# Editing a nanobody against a Microbacterium N-acetyltransferase domain protein

The target was an N-acetyltransferase domain-containing protein from Microbacterium, possibly a single domain of it, and the binder was a nanobody. Both chains are numbered sequentially, without antibody numbering.

Target sequence: MPAGSPDCARSPTRVPAAPGAPERTYPVGVTELRFTNEADASRYTLYRGDDLVGVLDYRDDGRTVAMTRAYTVPTFRGHGYAGDLVSRAVGELEQRGDRGVIPVCWYVADWFEANPAHRGLLKRTA

Starting nanobody: QVQLVESGGGLVQVGGSLRLSCVVSGSISSMALMGWYRQAPGKRREMVADIYAFDLPDYAGSVKGRFTISRDNAKKTSYLQMNNVKPEDTGVYYCRLARRGDYWGQGTQVTVSS

The two are predicted to dock like this:
């Protein structure tokens, strides 16, 4: 894919808001989310049990992680999983401290706008 | 509806400078990606420069150090400053805007002559 493609998440990207959000009506049995950096595939993944919930694609040039696409599997949309995935990826990169981030995907850009405490990653550190 | 209108193309001598502008009409987020692509005859359209949210630029290797992308979000305009142009820079330059979809201008011709 060409760099700079804004193929972004299909779920609402805003901070969970408005009354009626389905925060307590998840499927039977609350299953722990499993977050993984699949470096060979250049993506972060989020699983709920054995079910893929979403992916966050990236390009890593050794100094900067360009987050290019956030995708949530349709049956899991509307539950804040895309934001959760971005948050976990940002946290991992903050802990490593060896990468800056470019929010190529509009969803990721909106996430950083809503989460100003994490904007330090938008400056290169490597 | 979103429409992109390029301007500033034309004839320029090798080593010269030219500034392209792209004005976006319609309602558009200031966090959208704006970019410039070009296409020479017989070649694929190629990325020249992108400017992401938070004014983070990215350049094709062939133009880095010579071209500068910028934008003015209040005017919904992106700019491509082309300095020290080379014959290889000849082509049709397209403005790109990307948010939930891709939008393209109709292009402006840049011709570099010696």
């Amino acid at each position: 894919m060409p760099a700079g493609s804004p193929d972004c998440a299909r779920s609402p990207t805003r901070v969970p808001a408005a009354p009626g959000a389905p925060e307590r009506t998840y499927p039977v049995g609350v299953t722990e989310l499993r977050f993984t950096n699949e470096a060979d595939a250049s993506r972060y993944t989020l699983y709920r049990g054995d079910d893929l919930v979403g992916v966050l694609d990236y390009r890593d040039d050794g100094r900067t992680v360009a987050m290019t696409r956030a995708y949530t599997v349709p049956t899991f949309r509307g539950h804040g999983y895309a934001g959760d995935l971005v948050s976990r990826a940002v946290g991992e990169l903050e802990q490593r401290g060896d990468r800056g981030v470019i929010p190529v995907c509009w969803y990721v850009a909106d996430w950083f706008e809503a989460n100003p405490a994490h904007r330090g990653l938008l400056k290169r550190t490597a | 509806q979103v429409q992109l209108v390029e301007s500033g193309g034309g004839l320029v001598q090798v080593g010269g400078s030219l500034r392209l502008s792209c004005v976006v009409s319609g309602s558009i987020s200031s966090m959208a990606l704006m970019g410039w692509y070009r296409q020479a005859p017989g070649k694929r359209r190629e990325m020249v420069a992108d400017i992401y949210a938070f004014d983070l630029p990215d350049y094709a290797g062939s133009v880095k150090g010579r071209f500068t992308i910028s934008r003015d979000n209040a005017k919904k305009t992106s700019y491509l400053q082309m300095n020290n142009v080379k014959p290889e820079d000849t082509g049709v330059y397209y403005c790109r805007l990307a948010r939930r979809g891709d939008y393209w201008g109709q292009g402006t011709q840049v011709t570099v002559s010696s």

The target's site included a hydrophobic strand and loop, Val101 to Val104, and a helical surface where Trp106, Ala109, Phe112 and Leu122 lay among charged Asp110, Glu113 and Arg119. All structures and outcomes here were computed rather than measured, and real binding may differ. Each candidate was compared with its parent, the best design up to that point.

## 1. A53I/F54M

Predicted binding verdict for A53I/F54M: much worse. In the parent's CDR2, Ala53 grazed target Pro103 and Ala109, while Phe54 packed against target Pro103, Phe112, Arg119 and Leu122. The candidate had no reliable pose. Crowding by isoleucine or loss of the ring could have been responsible.

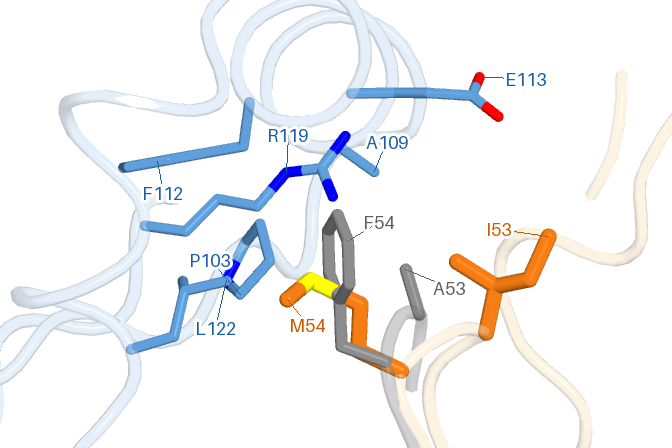
A53I/F54M overlaid on the parent's pose near target Pro103, Ala109 and Phe112, with old side chains gray, new ones orange and target residues blue. In every panel, a dashed line is a polar contact in that particular model; the text goes by what most predictions agree on, which may be fewer bonds.

## 2. Y52N/R99I

Computed against the parent, Y52N/R99I was strongly negative for binding. Binder Tyr52 had covered target Ile102 and Val104. Arg99, in CDR3, had packed and backbone hydrogen-bonded with target Trp106 and formed a salt bridge with Asp110. With both ring and charge gone, no credible pose remained.

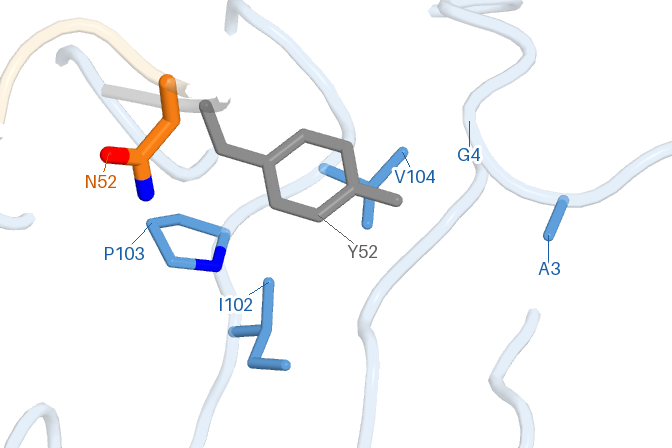
Y52N overlaid on the parent's pose near target Ile102 and Val104.

## 3. D58E

With D58E, the binder was expected to bind more strongly. Asp58 in CDR2 had made no lasting contact, whereas Glu58 formed a salt bridge with target Arg59, on a strand. The extra methylene probably brought the same charge within reach. This candidate became the parent.

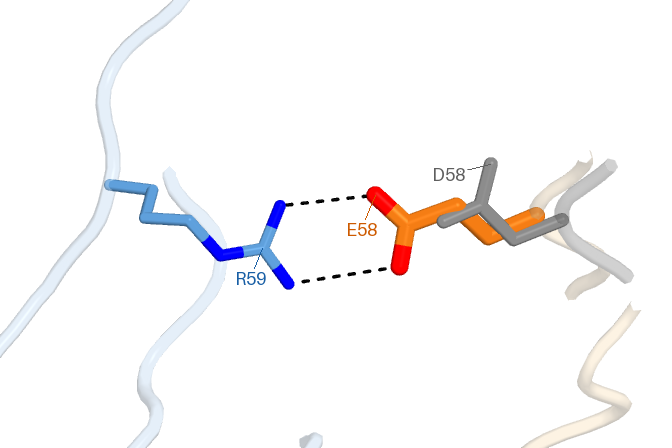
D58E beside target Arg59.

## 4. L56P/R96Y

Summary for L56P/R96Y: a large predicted setback. Binder Leu56 had rested on target Pro103 and Leu122, while Arg96 had no stable partner. Proline offers less reach and constrains the backbone, which may have disturbed CDR2, but the uncertain pose could not be blamed on either edit alone.

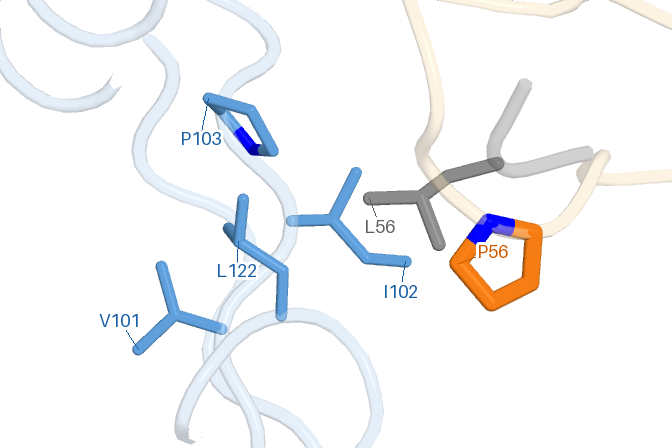
L56P overlaid on the parent's pose near target Pro103 and Leu122.

## 5. D50S/F54I

The modelled verdict on D50S/F54I was much weaker binding, without a dependable pose. Binder Asp50 had no persistent target contact, but Phe54 now reached target Glu113 as well as its earlier partners. Branched isoleucine may have filled that space poorly, though the serine could also have contributed.

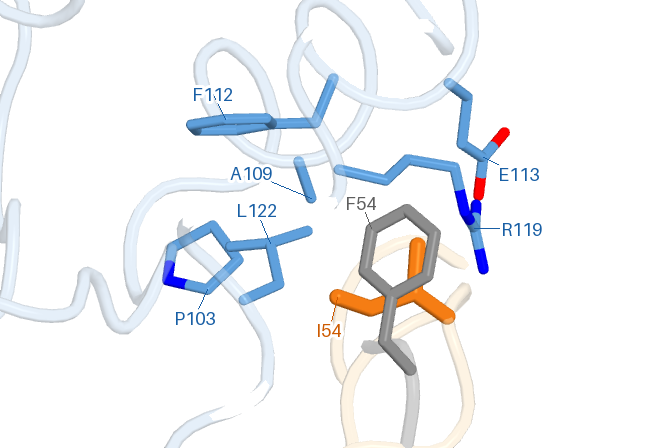
F54I near target Pro103, Phe112, Arg119 and Leu122.

## 6. F54L

Compared with the parent, F54L was computed to be highly unfavorable. This edit alone left the binder without a convincing pose. Leucine kept the hydrophobic character, suggesting that the patch around target Phe112 and Leu122 also needed phenylalanine's size or flat face.

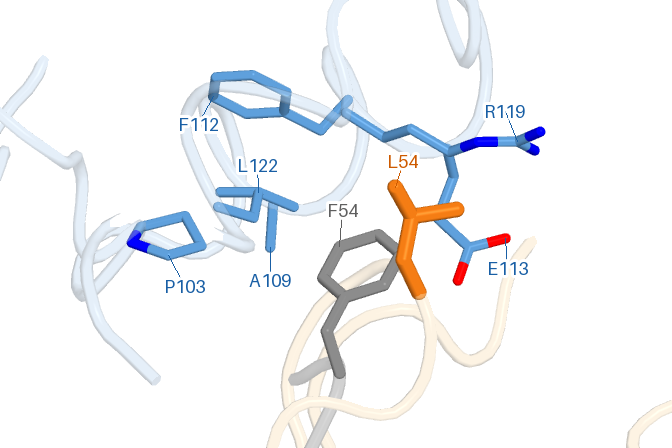
F54L near target Phe112, Arg119 and Leu122.

## 7. M31R/L56Y

Carrying M31R/L56Y, the binder was predicted to bind less strongly. In CDR1, Met31 had packed on target Ala109 and Glu113. Arg31 formed a salt bridge with Glu113 but lost Ala109 and approached the like charge of target Arg119. As the pose shifted, Tyr56 traded target Pro103 and Leu122 for Ile102, Lys123 and Thr125. Repulsion or lost packing may have outweighed the bridge.

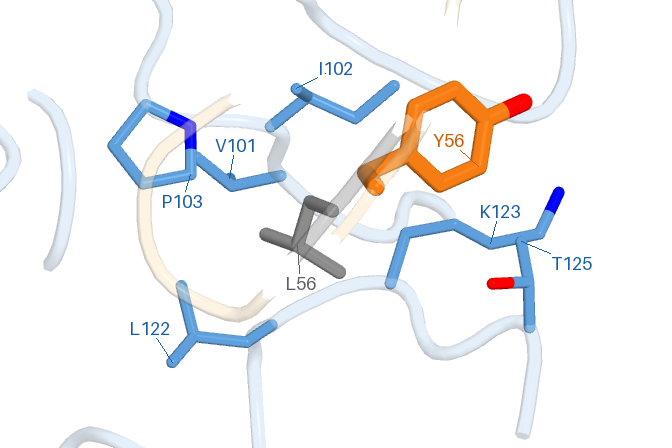
L56Y near target Ile102, Pro103, Leu122, Lys123 and Thr125.

## 8. M31S

In summary, M31S was a major modelled setback, with no trustworthy pose. Small, polar serine probably could not replace methionine's nonpolar packing against target Ala109 and the stem of Glu113.

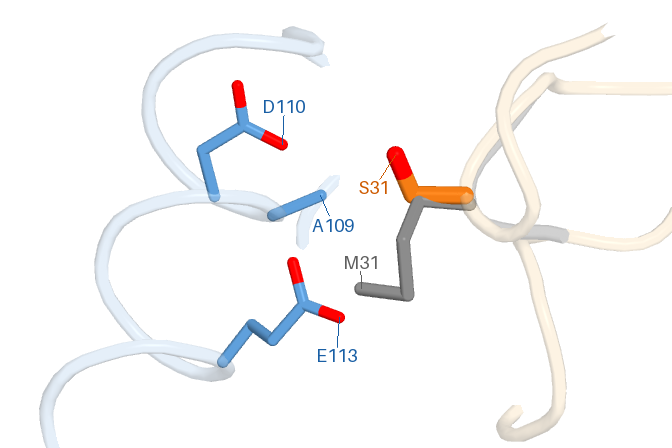
M31S overlaid on the parent's pose near target Ala109 and Glu113.

## 9. M31I/E58D

Predicted binding under M31I/E58D worsened sharply, and the pose was unresolved. Isoleucine branches close to the backbone and may have fitted the target helix poorly, while aspartate shortened the side chain that had reached target Arg59. Their effects could not be separated.

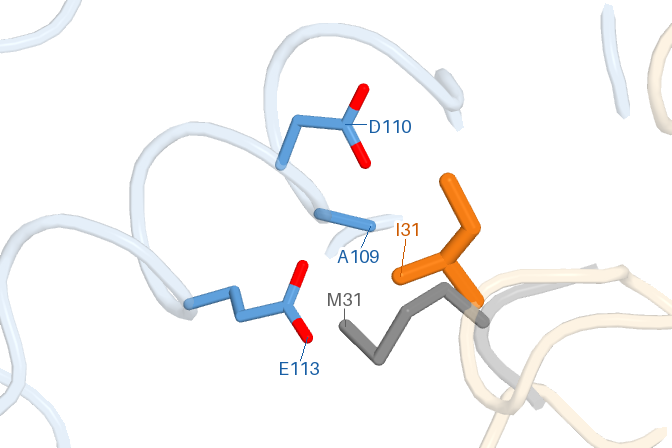
M31I overlaid on the parent's pose near target Ala109 and Glu113.

## 10. E58D/R99K

Against the parent, E58D/R99K was computed to be far poorer. Both edits kept their charge, yet no reliable pose emerged. The parent's salt bridges, Glu58 to target Arg59 and Arg99 to target Asp110, may have depended on reach and geometry too.

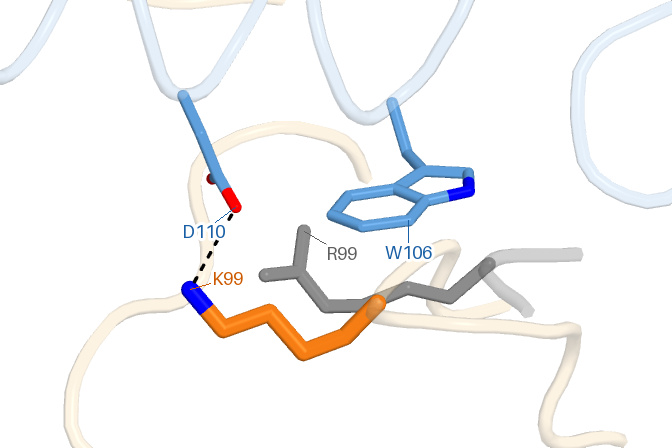
R99K near target Trp106 and Asp110.

## 11. D50V/Y52F

Edited by D50V/Y52F, the binder was expected to bind much more weakly. Valine removed a charge with no regular target partner, and phenylalanine removed the hydroxyl from the ring lying on target Ile102 and Val104. Those contacts did not explain why the pose became uncertain.

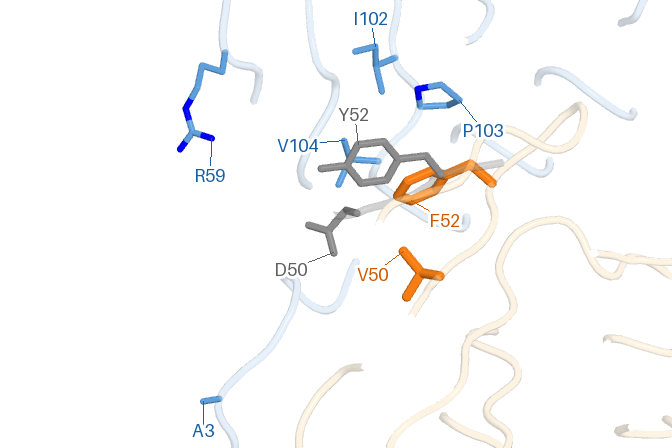
D50V/Y52F near target Arg59, Ile102 and Val104.

## 12. R96W/R100I

Summary for R96W/R100I: a severe predicted setback, with no credible pose. Of these CDR3 arginines, only Arg100 had consistently touched the target, packing on Trp106. Isoleucine may have been a poor substitute against that ring, or tryptophan may have distorted the loop.

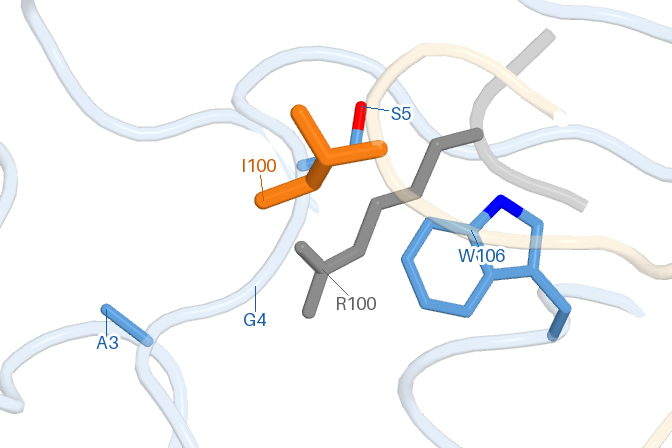
R100I near target Trp106.

## 13. A53R

The computed binding verdict for A53R was much worse. Binder Ala53 had only brushed target Pro103 and Ala109, but arginine left no dependable pose. Since the isoleucine candidate also fared badly, this position may have had little room for bulk.

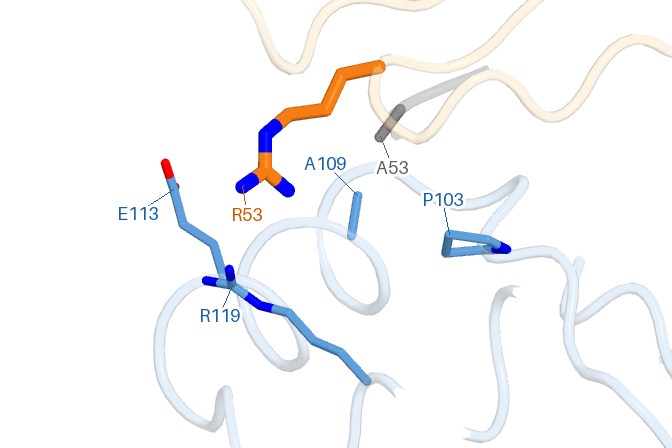
A53R overlaid on the parent's pose near target Pro103 and Ala109.

## 14. Y52F

Computed alone against the parent, Y52F was strongly negative for binding and gave no convincing pose. Losing the hydroxyl was therefore enough, even with the ring retained. Tyr52's packing on target Ile102 and Val104 did not reveal why.

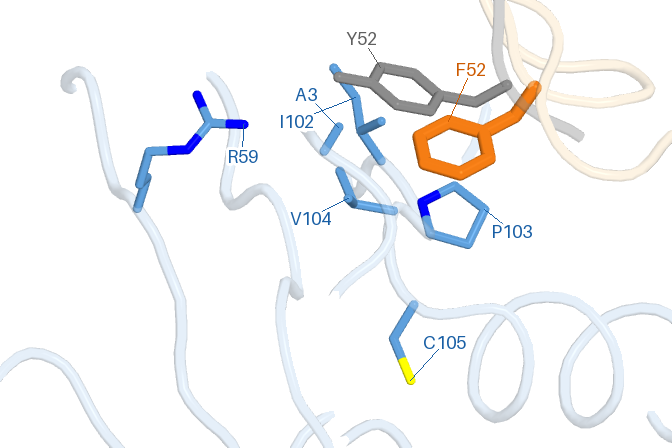
Y52F overlaid on the parent's pose near target Ile102 and Val104.

## 15. L33N/L56I

With L33N/L56I, the binder was predicted to bind more strongly. Leu33 in CDR1 had lacked a steady partner, whereas the amide of Asn33 hydrogen-bonded to the backbone of target Val104. Ile56 kept target Pro103 and Leu122 and added Ile102, extending the hydrophobic contact. The pose shifted, and binder Trp104 met target Pro2. Either edit could have supplied the gain, and both were carried forward.

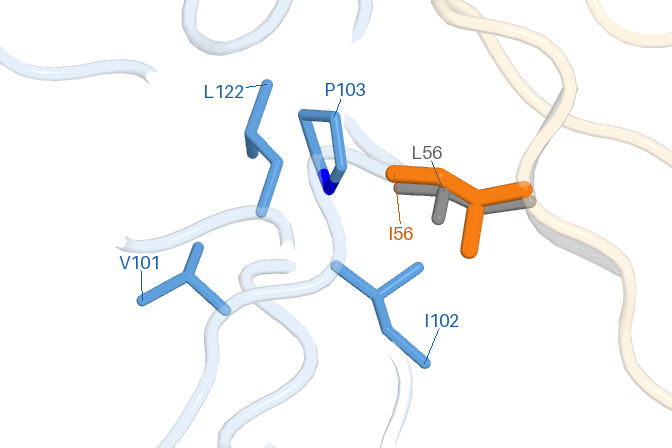
L56I beside target Ile102, Pro103 and Leu122.

## 16. Y52R/R96L

In summary, Y52R/R96L was a large modelled setback, leaving the pose undetermined. Arg52 put a charge where tyrosine had covered hydrophobic target Ile102 and Val104. Leucine could not reproduce the hydrogen bond that Arg96 made to the backbone of target Ser5 in this parent. Both changes may have hurt.

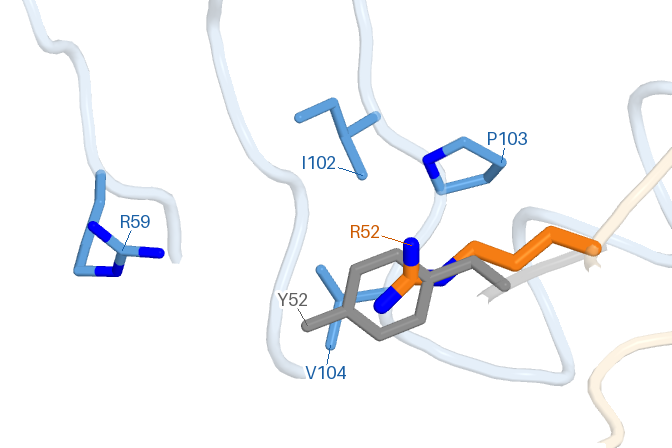
Y52R near target Arg59, Ile102 and Val104.

## 17. P57Q/R99L

Predicted binding verdict for P57Q/R99L: much worse. Binder Pro57 had made a backbone hydrogen bond with target Arg124, but Gln57 only grazed Ala126. Leu99 lost arginine's packing on target Trp106 and its salt bridge with Asp110, and binder Met31 slipped off target Glu113. The hold on the helix appeared to loosen.

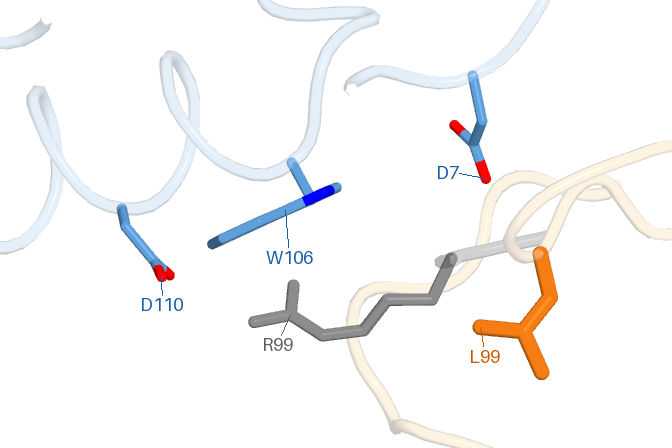
R99L near target Trp106 and Asp110.

## 18. E58D

Computed against the parent, E58D was negative for binding. Asp58 lost the salt bridge with target Arg59, the pose shifted, and binder Trp104 left target Pro2. This reversal supported the inference that glutamate's length mattered.

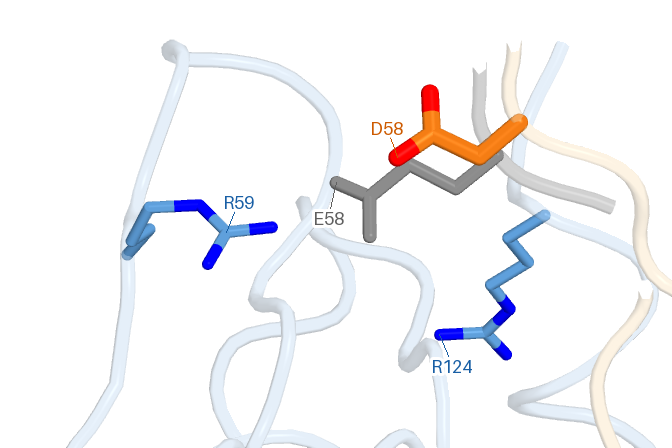
E58D near target Arg59 and Arg124.

## 19. M31L/A98E

Given M31L/A98E, the binder was expected to bind more strongly. Leu31 kept methionine's packing on target Glu113 and exchanged Ala109 for Asp110, plausibly lying against their nonpolar stems. In CDR3, Ala98 had made no stable contact, and Glu98 just brushed target Val104. The pose shifted and binder Trp104 lost target Pro2, so that contact seemed dispensable. Both edits were kept, with neither isolated as the cause.

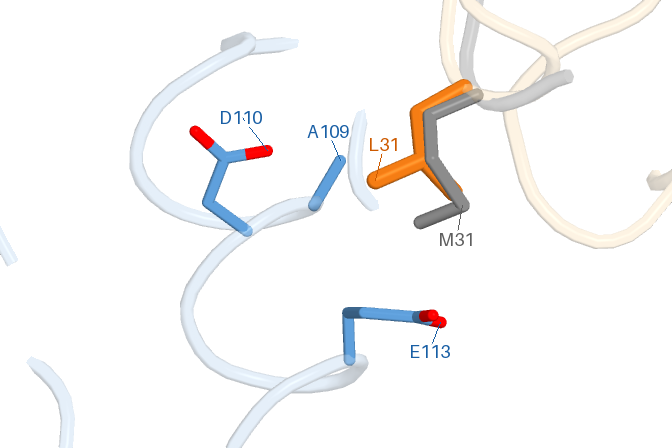
M31L beside target Ala109, Asp110 and Glu113.

## The resulting design

The best design overall carried M31L/L33N/L56I/D58E/A98E. It was predicted to bind far better than the start, with a confidently modelled interface.

Final nanobody: QVQLVESGGGLVQVGGSLRLSCVVSGSISSLANMGWYRQAPGKRREMVADIYAFDIPEYAGSVKGRFTISRDNAKKTSYLQMNNVKPEDTGVYYCRLERRGDYWGQGTQVTVSS

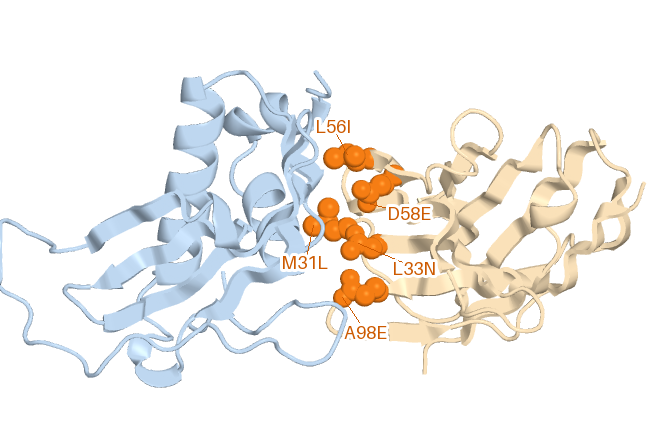
The final complex, with the target pale blue, the binder pale orange and side chains differing from the start as orange spheres.

## What this target wants from a binder

The predictions favored a hydrophobic CDR2 center: Tyr52, hydroxyl included, on target Ile102 and Val104, and Phe54 against target Phe112, Glu113, Arg119 and Leu122. Beside them, they favored small Ala53 and aliphatic Ile56, the latter on target Ile102, Pro103 and Leu122.

Around that center, they favored long charged side chains, with Glu58 reaching target Arg59, Arg99 pairing with target Asp110, and both Arg99 and Arg100 lying on target Trp106. In CDR1, nonpolar Leu31 met the target helix and polar Asn33 bonded to the target backbone at Val104. Support for Leu31, Asn33, Ile56, Glu98 and Arg100 came only from paired edits.

The predictions argued against replacing either aromatic residue, placing arginine at binder position 53, using serine at 31 or shortening Glu58. Even the conservative edits Y52F, F54L and E58D each weakened modelled binding on their own.